# Swapping side chains in an antibody against a Crp/Fnr family regulator

The target is a Crp/Fnr family transcriptional regulator.

Target sequence: MKEHVEKIRVLIENFDEETLRTLDSITTVLDLKKGELLLQQGEVCRKSYQLVSGVARKFFISEKKEITTEFFFKDDVAISFKSYLYQKPSAEIIECITDVQVEAVDYVSFEQIKRQNPQLMEYDILLTELYNIWLEDRLFDFHVLSAKERYLSLLKKSPEYFHHIKLTHIASYLGISLETLSRIRAKI

Starting antibody Fv, with heavy and light chains each numbered sequentially: VH: QVQLLQGGAGLLKPSETLSLTCAVYGGSVSDYHWSWIRQPPGKGLEWIGEINYDGDKYYNPSLESRISISVDTSKNQVFLRVRFVTAADTAVYFCSGAQWSPEEGSVREIWGQGTMVTVSS VL: DIVMTQSPLSLPVTPGEPASISCRSSQSLLDSDGFEFLVWYLQKPGQAPHLLIYLVDDRASGVPGRFSGSGSGTDFTLKISRVEVEDVGVYYCMQFLTFSDTFGQGTKLEIK

Co-folded model of the target and the binder:
């Protein structure tokens, strides 16, 4: 994952002036309050949202429980990928858990400029590859790691989660109860 | 390096209130989960209570009615109060702070030096 | 309250030899999410206790590799592969499955 983040950073640094201008022309800045939704359940994910500030999460509802699948911080792209790629209704919800500012880019507009701009095509590929690696690691962790190992791994890799996110959402993300997480946090 | 220095009165009469402090040097009180533990002379350890990052407090049920734990971020200190002390409260009292160390990839726990508290009979 | 019972209560050891300390809980320390809420402490003579092992088998910061924890359910063990003179003191297990932590009675490790 580190290698892909570096590749993306170098690519962005080398964006030519036309690429920057074109991206800017299709980008809208939005400010949202805590509790507002970037995406409702059943809504088509028509835009990608890059966080400028604040924290958001992605979750779905199963058997009347919220299951948090992802958190988004500064520079992360908040998206419901299947809904976005196929332009079909999303089973997922994207919620602002703090006040946020995002840069929104429309799917149709981005697809159009991407086909005509090799730097944007490469950028999209690298972001998609990075996300796929992250998903593969997360899937592996759920199959191979114990709940304890997943918790300790999260602390090591992403300590900022525990500074900005309610324990109920973190517990949902880890696939453990709030009671268990609260006990662990009292000592660790 | 973070260090803890404990303070407070060590000699009390029955029914008085025990007040102990734990001052944090070289770090922030807000970066740790805090516990108080006591040890009667010649005996083992007894957990008194704790306060986490979010300010949630958990107390030993046998002591709960008489104790309070708090954090003062402006003074960078942790406090313990025990009301209505008796000879049974005679012990060495320790404060302890725990945090996750990203640099070490493990839990780091620090302890104060201990305060001997004697309640006269 | 969950009662923690240690054995032996006194453990004389020759430096360089292994040591093993047992801790048994009155009920399982395993919760529904697969966590086991057991820690080990060492209190050296004249010092405050310090954390050795958390969550059964994870070493705390700065703890030498000769210390290891194991066990599950109600039966837990702390092992020292080669005892050093600096390891003398009283070893405590502690549970925190409930928000009412309890310690074992302690095991005094001494050089014979």
């Amino acid at each position: 994952m580190k290698e892909h983040v570096e590749k993306i950073r170098v690519l962005i640094e080398n964006f030519d002036e036309e690429t920057l201008r074109t991206l800017d022309s299709i980008t809208t800045v939005l400010d949202l309050k805590k509790g507002e939704l970037l995406l409702q359940q059943g809504e088509v994910c028509r835009k990608s949202y890059q966080l400028v500030s604040g924290v958001a999460r992605k979750f779905f509802i199963s058997e009347k429980k919220e299951i948090t699948t992802e958190f988004f911080f500064k520079d992360d792209v908040a998206i419901s990928f299947k809904s976005y790629l196929y332009q079909k209704p999303s089973a997922e919800i994207i919620e602002c858990i703090t006040d946020v500012q995002v840069e929104a880019v429309d799917y149709v507009s981005f697809e159009q400029i991407k086909r005509q701009n090799p730097q944007l095509m490469e950028y999209d590929i690298l972001l998609t590859e990075l996300y796929n690696i992250w998903l593969e690691d997360r899937l592996f962790d759920f199959h191979v790691l114990s709940a304890k190992e997943r918790y300790l791994s999260l602390l090591k890799k992403s300590p900022e989660y525990f500074h900005h996110i309610k324990l109920t959402h973190i517990a949902s993300y880890l696939g453990i109860s709030l009671e268990t997480l609260s006990r662990i946090r009292a000592k660790i | 390096q973070v260090q803890l220095l404990q303070g407070g009165a060590g000699l009390l009469k029955p029914s008085e209130t025990l007040s102990l402090t734990c001052a944090v040097y070289g770090g922030s009180v807000s970066d740790y989960h805090w516990s108080w533990i006591r040890q009667p002379p010649g005996k083992g350890l007894e957990w008194i209570g704790e306060i986490n990052y979010d300010g949630d407090k958990y107390y030993n049920p046998s002591l709960e009615s008489r104790i309070s734990i708090s954090v003062d971020t402006s003074k960078n200190q942790v406090f313990l109060r025990v009301r209505f002390v008796t000879a049974a409260d005679t012990a060495v009292y320790f404060c302890s702070g725990a945090q996750w160390s990203p640099e070490e990839g493990s839990v780091r726990e620090i302890w104060g030096q201990g305060t001997m508290v004697t309640v006269s009979s | 309250d969950i009662v923690m019972t240690q054995s032996p209560l006194s453990l004389p050891v020759t430096p360089g030899e292994p040591a093993s300390i047992s801790c048994r809980s009155s009920q399982s320390l395993l919760d529904s999410d697969g966590f086991e809420f057991l820690v080990w402490y060492l209190q050296k003579p004249g010092q405050a206790p310090h954390l050795l092992i958390y969550l059964v088998d994870d070493r705390a910061s700065g703890v030498p590799g000769r210390f290891s924890g194991s066990g599950s359910g109600t039966d837990f063990t702390l092992k020292i592969s080669r005892v050093e003179v600096e390891d003398v003191g009283v070893y405590y297990c502690m549970q925190f499955l409930t928000f009412s932590d309890t310690f074992g009675q302690g095991t005094k490790l001494e050089i014979k």

Every structure and every effect on binding described here comes from computation, with no experimental measurement behind it.

## 1. Heavy W100Y

The heavy W100Y swap is predicted to enhance affinity over the starting design. In CDR-H3, the tryptophan lies against target L152, L155 and K156, all on a helix. Tyrosine keeps the leucine contacts and lets go of K156. A smaller ring may sit more comfortably on this greasy patch, though the contacts alone don't explain the gain. This design becomes the reference, the one that new swaps are made on and compared with.

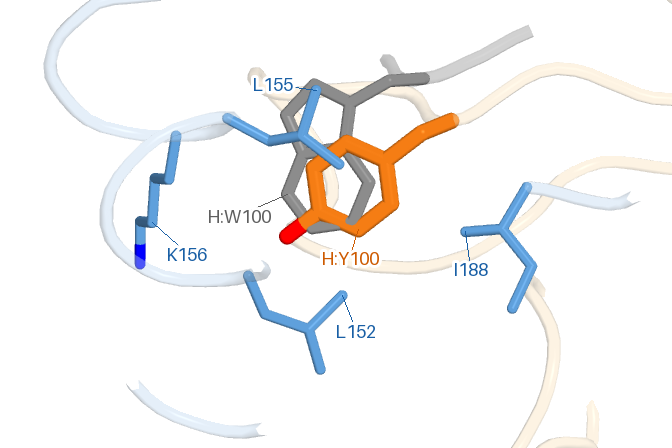
Heavy W100Y beside target L152, L155, K156 and I188, with the old side chain gray, the new one orange and the target's residues blue. Dashes in these pictures mark polar contacts in a single prediction; the text counts only contacts that most of the models share.

## 2. Heavy D54S + light D33L + light T98Q

This variant's modelled binding falls far short of the reference's, and it has no reliable docked structure. Heavy D54 and light T98 only graze the target. Light D33, in CDR-L1, is much more involved: it nestles against target I176 and T180 and hydrogen bonds to T180 and to both the backbone and side chain of S177. A leucine side chain cannot form such bonds, making it the likeliest culprit of the three. The reference stays.

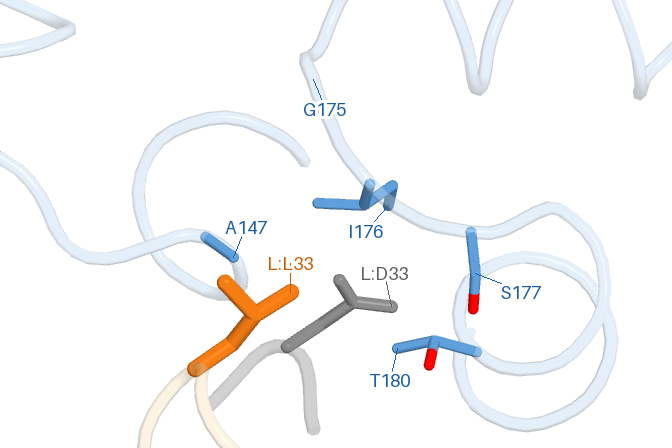
Light D33L with target A147, G175, I176, S177 and T180.

## 3. Heavy D54I + light F37W + light F96L

Affinity here is estimated to be much lower than the reference's, and the model cannot place the antibody with confidence. In the reference, light F37 (CDR-L1) rests on target R183 and I184, while light F96 (CDR-L3) lies against R183 and K187. Flat rings suit the long stems of arginine and lysine. Enlarging one ring and removing the other may spoil that fit, although the change at the peripheral heavy D54 could contribute. None of these swaps is kept.

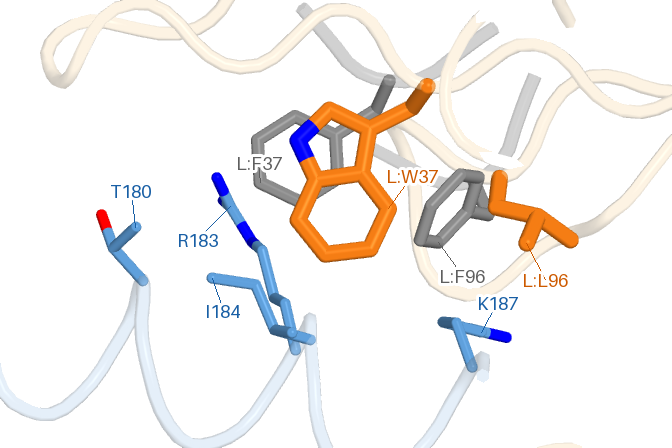
Light F37W and F96L with target T180, R183, I184 and K187.

## 4. Light F35E

According to the model, light F35E probably lowers affinity sharply, leaving no trustworthy bound structure. This CDR-L1 phenylalanine sits among target A147, K148, I176, T180 and I184. Glutamate might look like a partner for K148, but the surroundings are mostly nonpolar, and burying a charge there is likely to be costly. Because the swap comes alone, the loss belongs to this position. F35 stays.

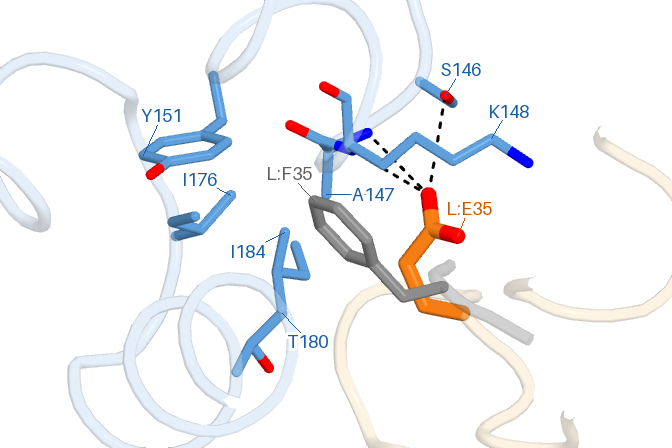
Light F35E among target S146, A147, K148, Y151, I176, T180 and I184.

## 5. Heavy N52S

The calculation for heavy N52S suggests essentially unchanged binding. The CDR-H2 asparagine brushes target A186, and serine brushes R185 and A186. Elsewhere, heavy Y58 settles against A186 and light M94 against K187, to no clear benefit. Trading one small polar residue for another seems to matter little at this edge, and the reference is retained.

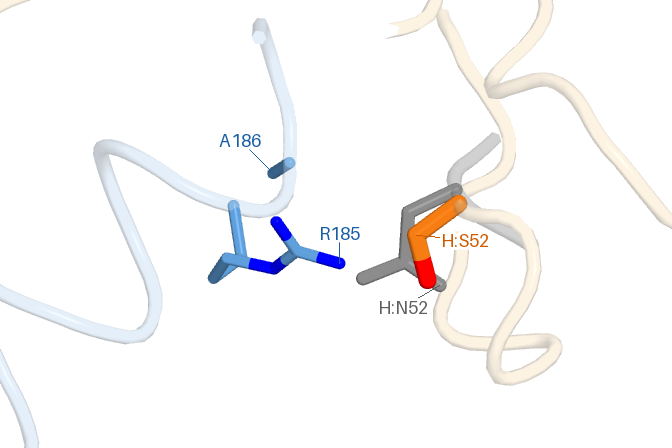
Heavy N52S near target R185 and A186.

## 6. Heavy E50N + light D58V + light L97R

Introduced into the reference, these swaps boost predicted binding. That is surprising, because they remove salt bridges: heavy E50 (CDR-H2) pairs with target R183 and K187, and light D58 (CDR-L2) with K148. The new asparagine and valine make only faint contact. Light R97 in CDR-L3 gains a backbone hydrogen bond to R183, at the price of bringing two positive charges close, and light M94 comes to rest on K187.

Salt bridges must repay the cost of stripping water from their charges, so these may have been worth little, especially with light D57 and D101 also serving the two lysines. No swap can be credited individually, and all three enter the new reference.

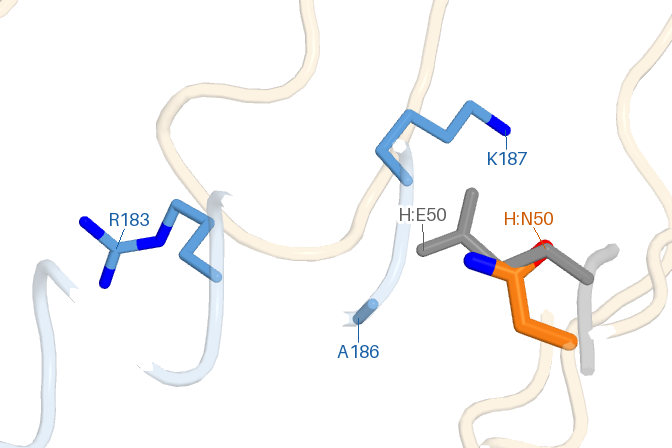
Heavy E50N with target R183, A186 and K187.

## 7. Light D33N + light F37L + light D101S

This combination is predicted to reduce affinity greatly, and its docking is too uncertain to interpret. Asparagine keeps the shape of light D33 but loses the charge that can strengthen its hydrogen bonds to target S177 and T180. Leucine replaces the ring lying on R183, and serine cannot reproduce the salt bridge from D101, in CDR-L3, to K187. Any of these could account for the drop, and all are discarded.

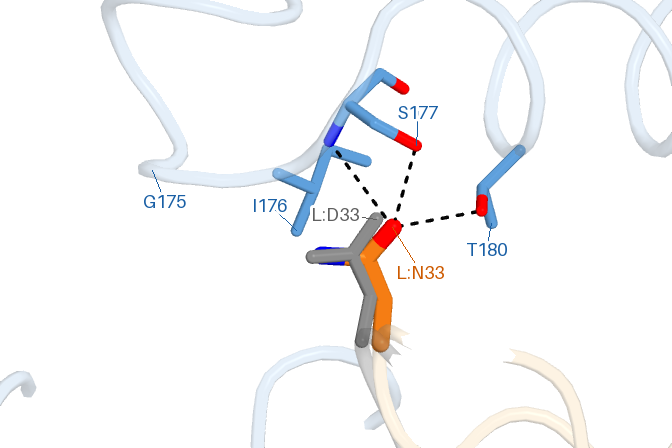
Light D33N with target G175, I176, S177 and T180.

## 8. Light F99L

The light F99L variant's computed binding parallels the reference's. This CDR-L3 phenylalanine leans on target R183, which the leucine scarcely reaches. The ring therefore appears dispensable, perhaps because light F37 and F96 also cover that arginine. With nothing gained, F99 remains.

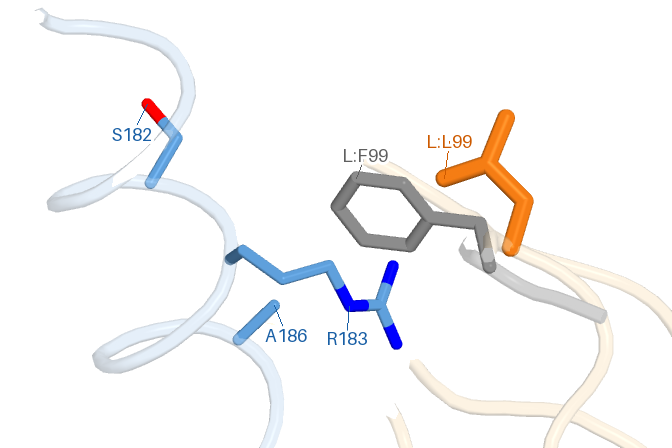
Light F99L near target S182, R183 and A186.

## 9. Heavy Y53Q

With heavy Y53Q, estimated affinity is close to that of the reference. The CDR-H2 tyrosine only skims target R185, whereas glutamine hydrogen bonds to it. Nearby, heavy N50 and Y58 pick up contacts with A186 as heavy H33 and N52 slip off it, and heavy Y100 reaches K156. The new bond may be little better than one to water, or the reshuffling may cancel out. The swap is not adopted.

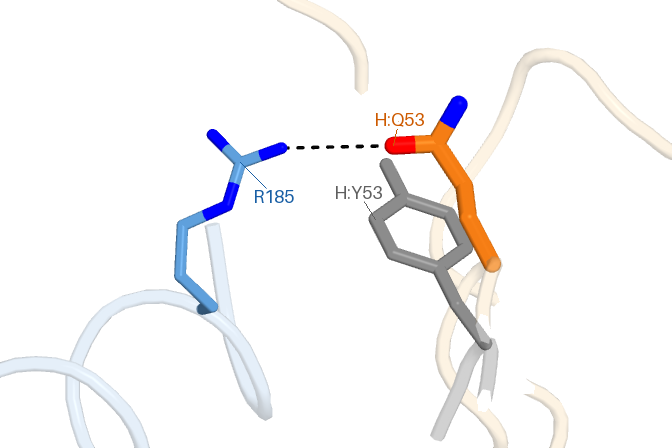
Heavy Y53Q next to target R185.

## 10. Heavy N52S + light D57E + light F96L

The model indicates that these swaps probably weaken affinity a great deal. Heavy S52 loses touch with target A186, while light E57 preserves the CDR-L2 salt bridge to K148. Light L96 holds K187 and reaches I188 but gives up R183, and light L55 comes away from I188.

N52S was neutral on an earlier reference, and F96L also appeared in design 3, so suspicion falls on the missing ring. The longer glutamate could still share the blame. The reference is unchanged.

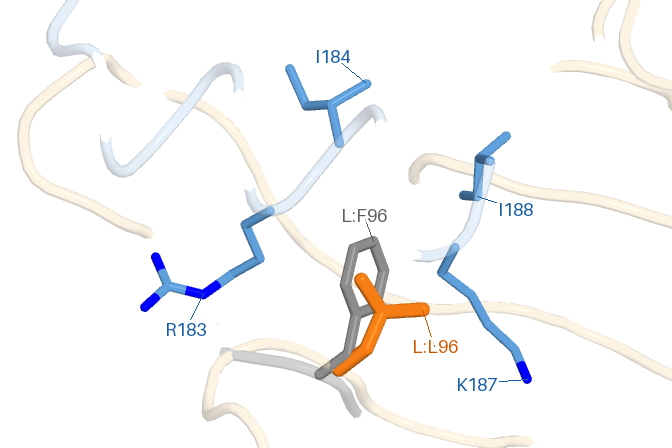
Light F96L with target R183, I184, K187 and I188.

## 11. Light Y54L + light T98I + light F99M

The prediction for this set points to poorer binding. At framework position 54, leucine touches target I188 just as tyrosine does. In CDR-L3, I98 drifts out of contact, M99 only grazes R183, and neighboring R97 loses its backbone hydrogen bond to R183 along with the close approach of like charges.

Small gains by the heavy chain at K156, R185 and A186 do not compensate. Since losing the F99 ring was tolerated in design 8, a broader loosening of this loop is a plausible cause. These swaps are dropped.

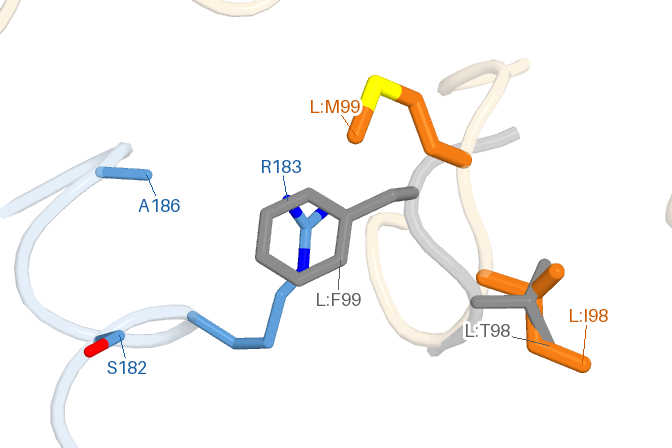
Light F99M and T98I near target S182, R183 and A186.

## 12. Heavy N52G + light L55R + light V58T

Placed in the reference, these changes severely impair modelled binding, and no dependable complex emerges. Light L55 in CDR-L2 touches target I188 and hydrogen bonds through its backbone to K148. Arginine would put a positive charge beside that lysine and against a nonpolar surface, which makes it the leading suspect. Glycine also removes heavy N52's contact with A186, and threonine adds polarity near L152. The reference holds.

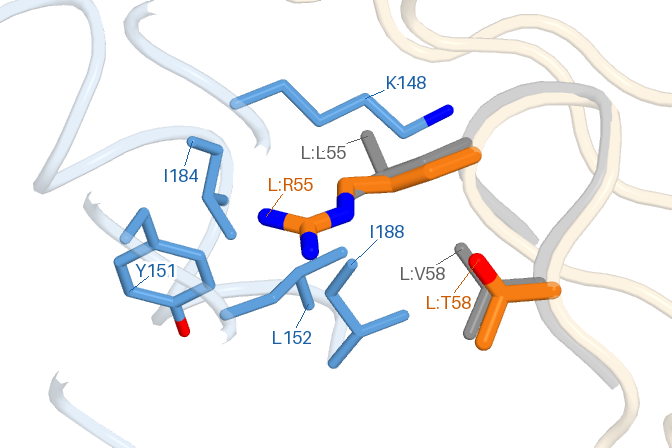
Light L55R and V58T, laid onto the earlier design's pose, with target K148, Y151, L152, I184 and I188.

## 13. Heavy K57T

Heavy K57T is predicted to be affinity-neutral. Neither side chain makes lasting contact with the target from this CDR-H2 position, so there is little to win or lose. Heavy Y58 replaces N52 against target A186 and heavy Y100 reaches K156, shifts also seen in other neutral designs. The swap is not carried forward.

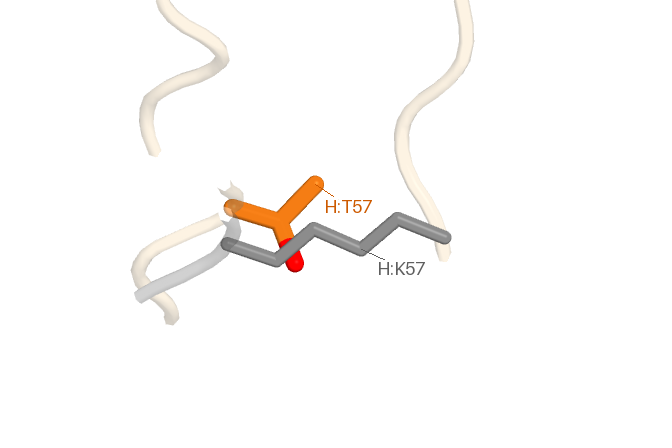
Heavy K57T, with no target residue close enough to be drawn.

## 14. Heavy Y100F + light F96Y + light R97F

In the model, this variant's binding underperforms the reference's. Several details look attractive: heavy F100 touches target K156 as well as L155, light F97 lies on R183 without a competing charge, and light D31 gains a salt bridge to R183.

However, light Y96 keeps K187 but loses R183, heavy H33 and N52 leave A186, and light F35 leaves Y151. The outcome fits a preference for phenylalanine at light 96, without isolating it. Nothing is kept.

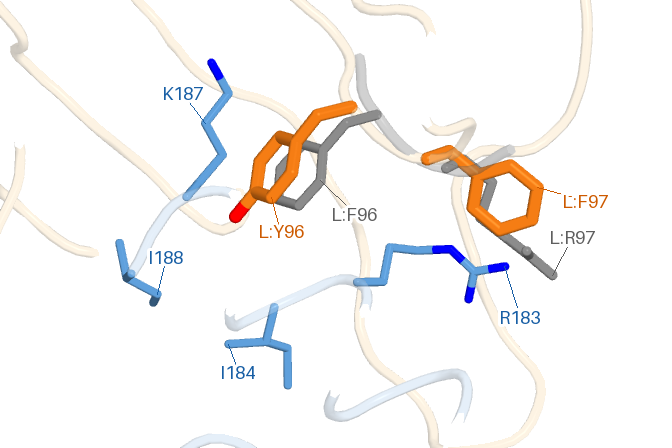
Light F96Y and R97F with target R183, I184, K187 and I188.

## 15. Heavy Y100T + heavy E109T + light T98Q

Estimated affinity for this design is about level with the reference's. Heavy T100 still reaches target L155, heavy 109 in CDR-H3 has no stable contact with either side chain, and light Q98 skims R183 as threonine does. Unless the swaps offset one another, heavy 100 does not need a ring. The tolerance of T98Q also strengthens the case against D33L in design 2. The reference remains.

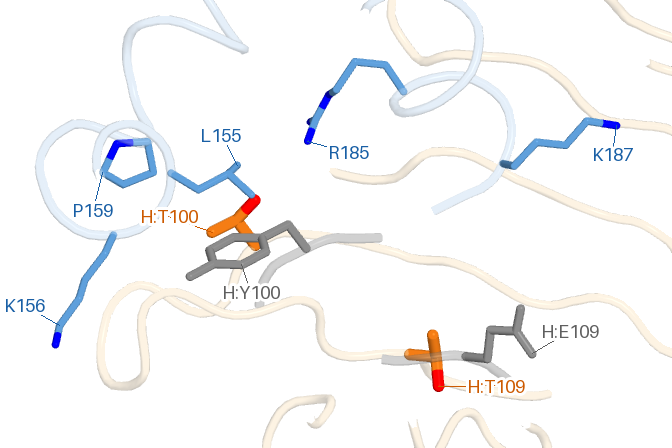
Heavy Y100T and E109T with target L155, K156, P159, R185 and K187.

## 16. Heavy H33V + heavy Y53R + light F35I

By the model's account, this trio probably raises affinity. In CDR-H1, valine gives up the histidine's hydrogen bonds to the backbone of target R185 and A186 but stays against K187. Heavy N50 now bonds to the A186 backbone, and heavy Y58 lies against that residue. Heavy R53 sits near R185, an unpromising pairing of like charges.

Light I35 keeps A147, K148, T180 and I184 while releasing Y151 and I176. Unlike the glutamate in design 4, it preserves the site's nonpolar character. The contacts do not reveal which swap drives the gain, and all three join the reference.

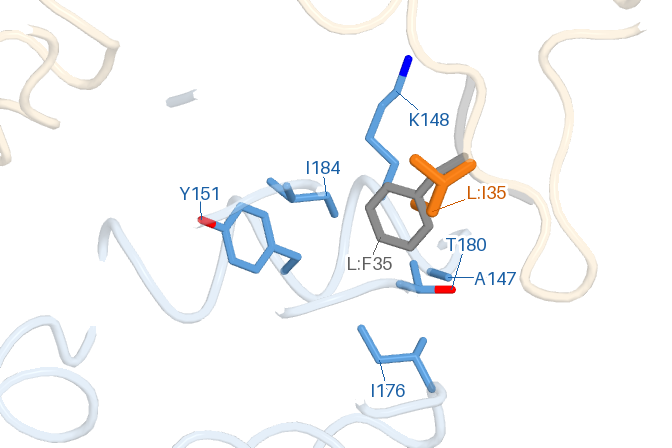
Light F35I among target A147, K148, Y151, I176, T180 and I184.

## 17. Light D33S + light Y54W + light L55I

The computed result suggests much poorer binding. Light S33 keeps the aspartate's hydrogen bonds, though without its charge. Light W54 spreads from target I188 onto L152 and I184, while I55 trades I188 for L152.

Meanwhile, light I35 loses A147 and I184, and light M94 loses K187. The bulky tryptophan may be crowding I35 out of its site, or the serine's bonds may be weaker. New heavy-chain contacts, including a salt bridge from D54 to R185, do not rescue the design, and it is set aside.

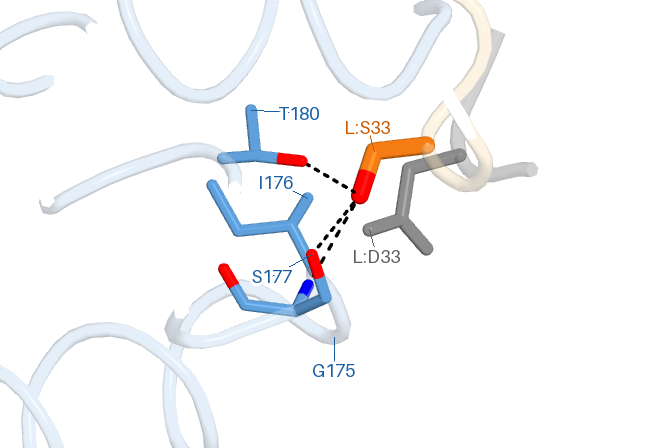
Light D33S with target G175, I176, S177 and T180.

## What this target wants

The best design overall is design 16, predicted to bind far better than the start and with a confidently modelled interface. It carries heavy H33V + E50N + Y53R + W100Y and light F35I + D58V + L97R.

Final sequence: VH: QVQLLQGGAGLLKPSETLSLTCAVYGGSVSDYVWSWIRQPPGKGLEWIGNINRDGDKYYNPSLESRISISVDTSKNQVFLRVRFVTAADTAVYFCSGAQYSPEEGSVREIWGQGTMVTVSS VL: DIVMTQSPLSLPVTPGEPASISCRSSQSLLDSDGIEFLVWYLQKPGQAPHLLIYLVDVRASGVPGRFSGSGSGTDFTLKISRVEVEDVGVYYCMQFRTFSDTFGQGTKLEIK

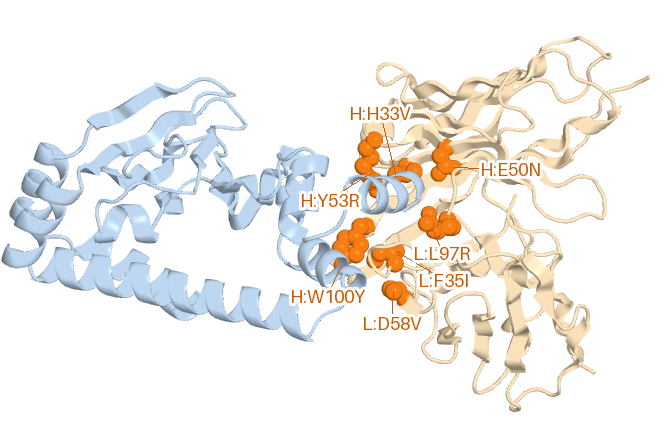
The whole final complex, with the target pale blue, the binder pale orange and the side chains that differ from the start as orange spheres.

The predictions favor an interface carried largely by the light chain. Light 35 wants a hydrophobic side chain, such as isoleucine or phenylalanine, against target A147, K148, T180 and I184. They also favor keeping light D33 for hydrogen bonds to S177 and T180, light F37 and F96 around R183, I184 and K187, and light Y54 and L55 against I188. Every design that changed one of those five fared worse, though always with other swaps alongside.

On the heavy chain, tyrosine at 100 is preferred to tryptophan on the L155 patch. Heavy 52, 53 and 57 and light 99 look more forgiving.

The site is rich in lysine and arginine, yet the predictions do not simply reward acidic partners. The best design keeps light D57 for K148 and light D101 for R183 and K187, and does without the acids at heavy 50 and light 58. The clearest thing to avoid is a buried negative charge at light 35. Arginine at light 55, extra bulk at light 54 and extra contacts gained at the expense of the light chain's existing fit also deserve caution.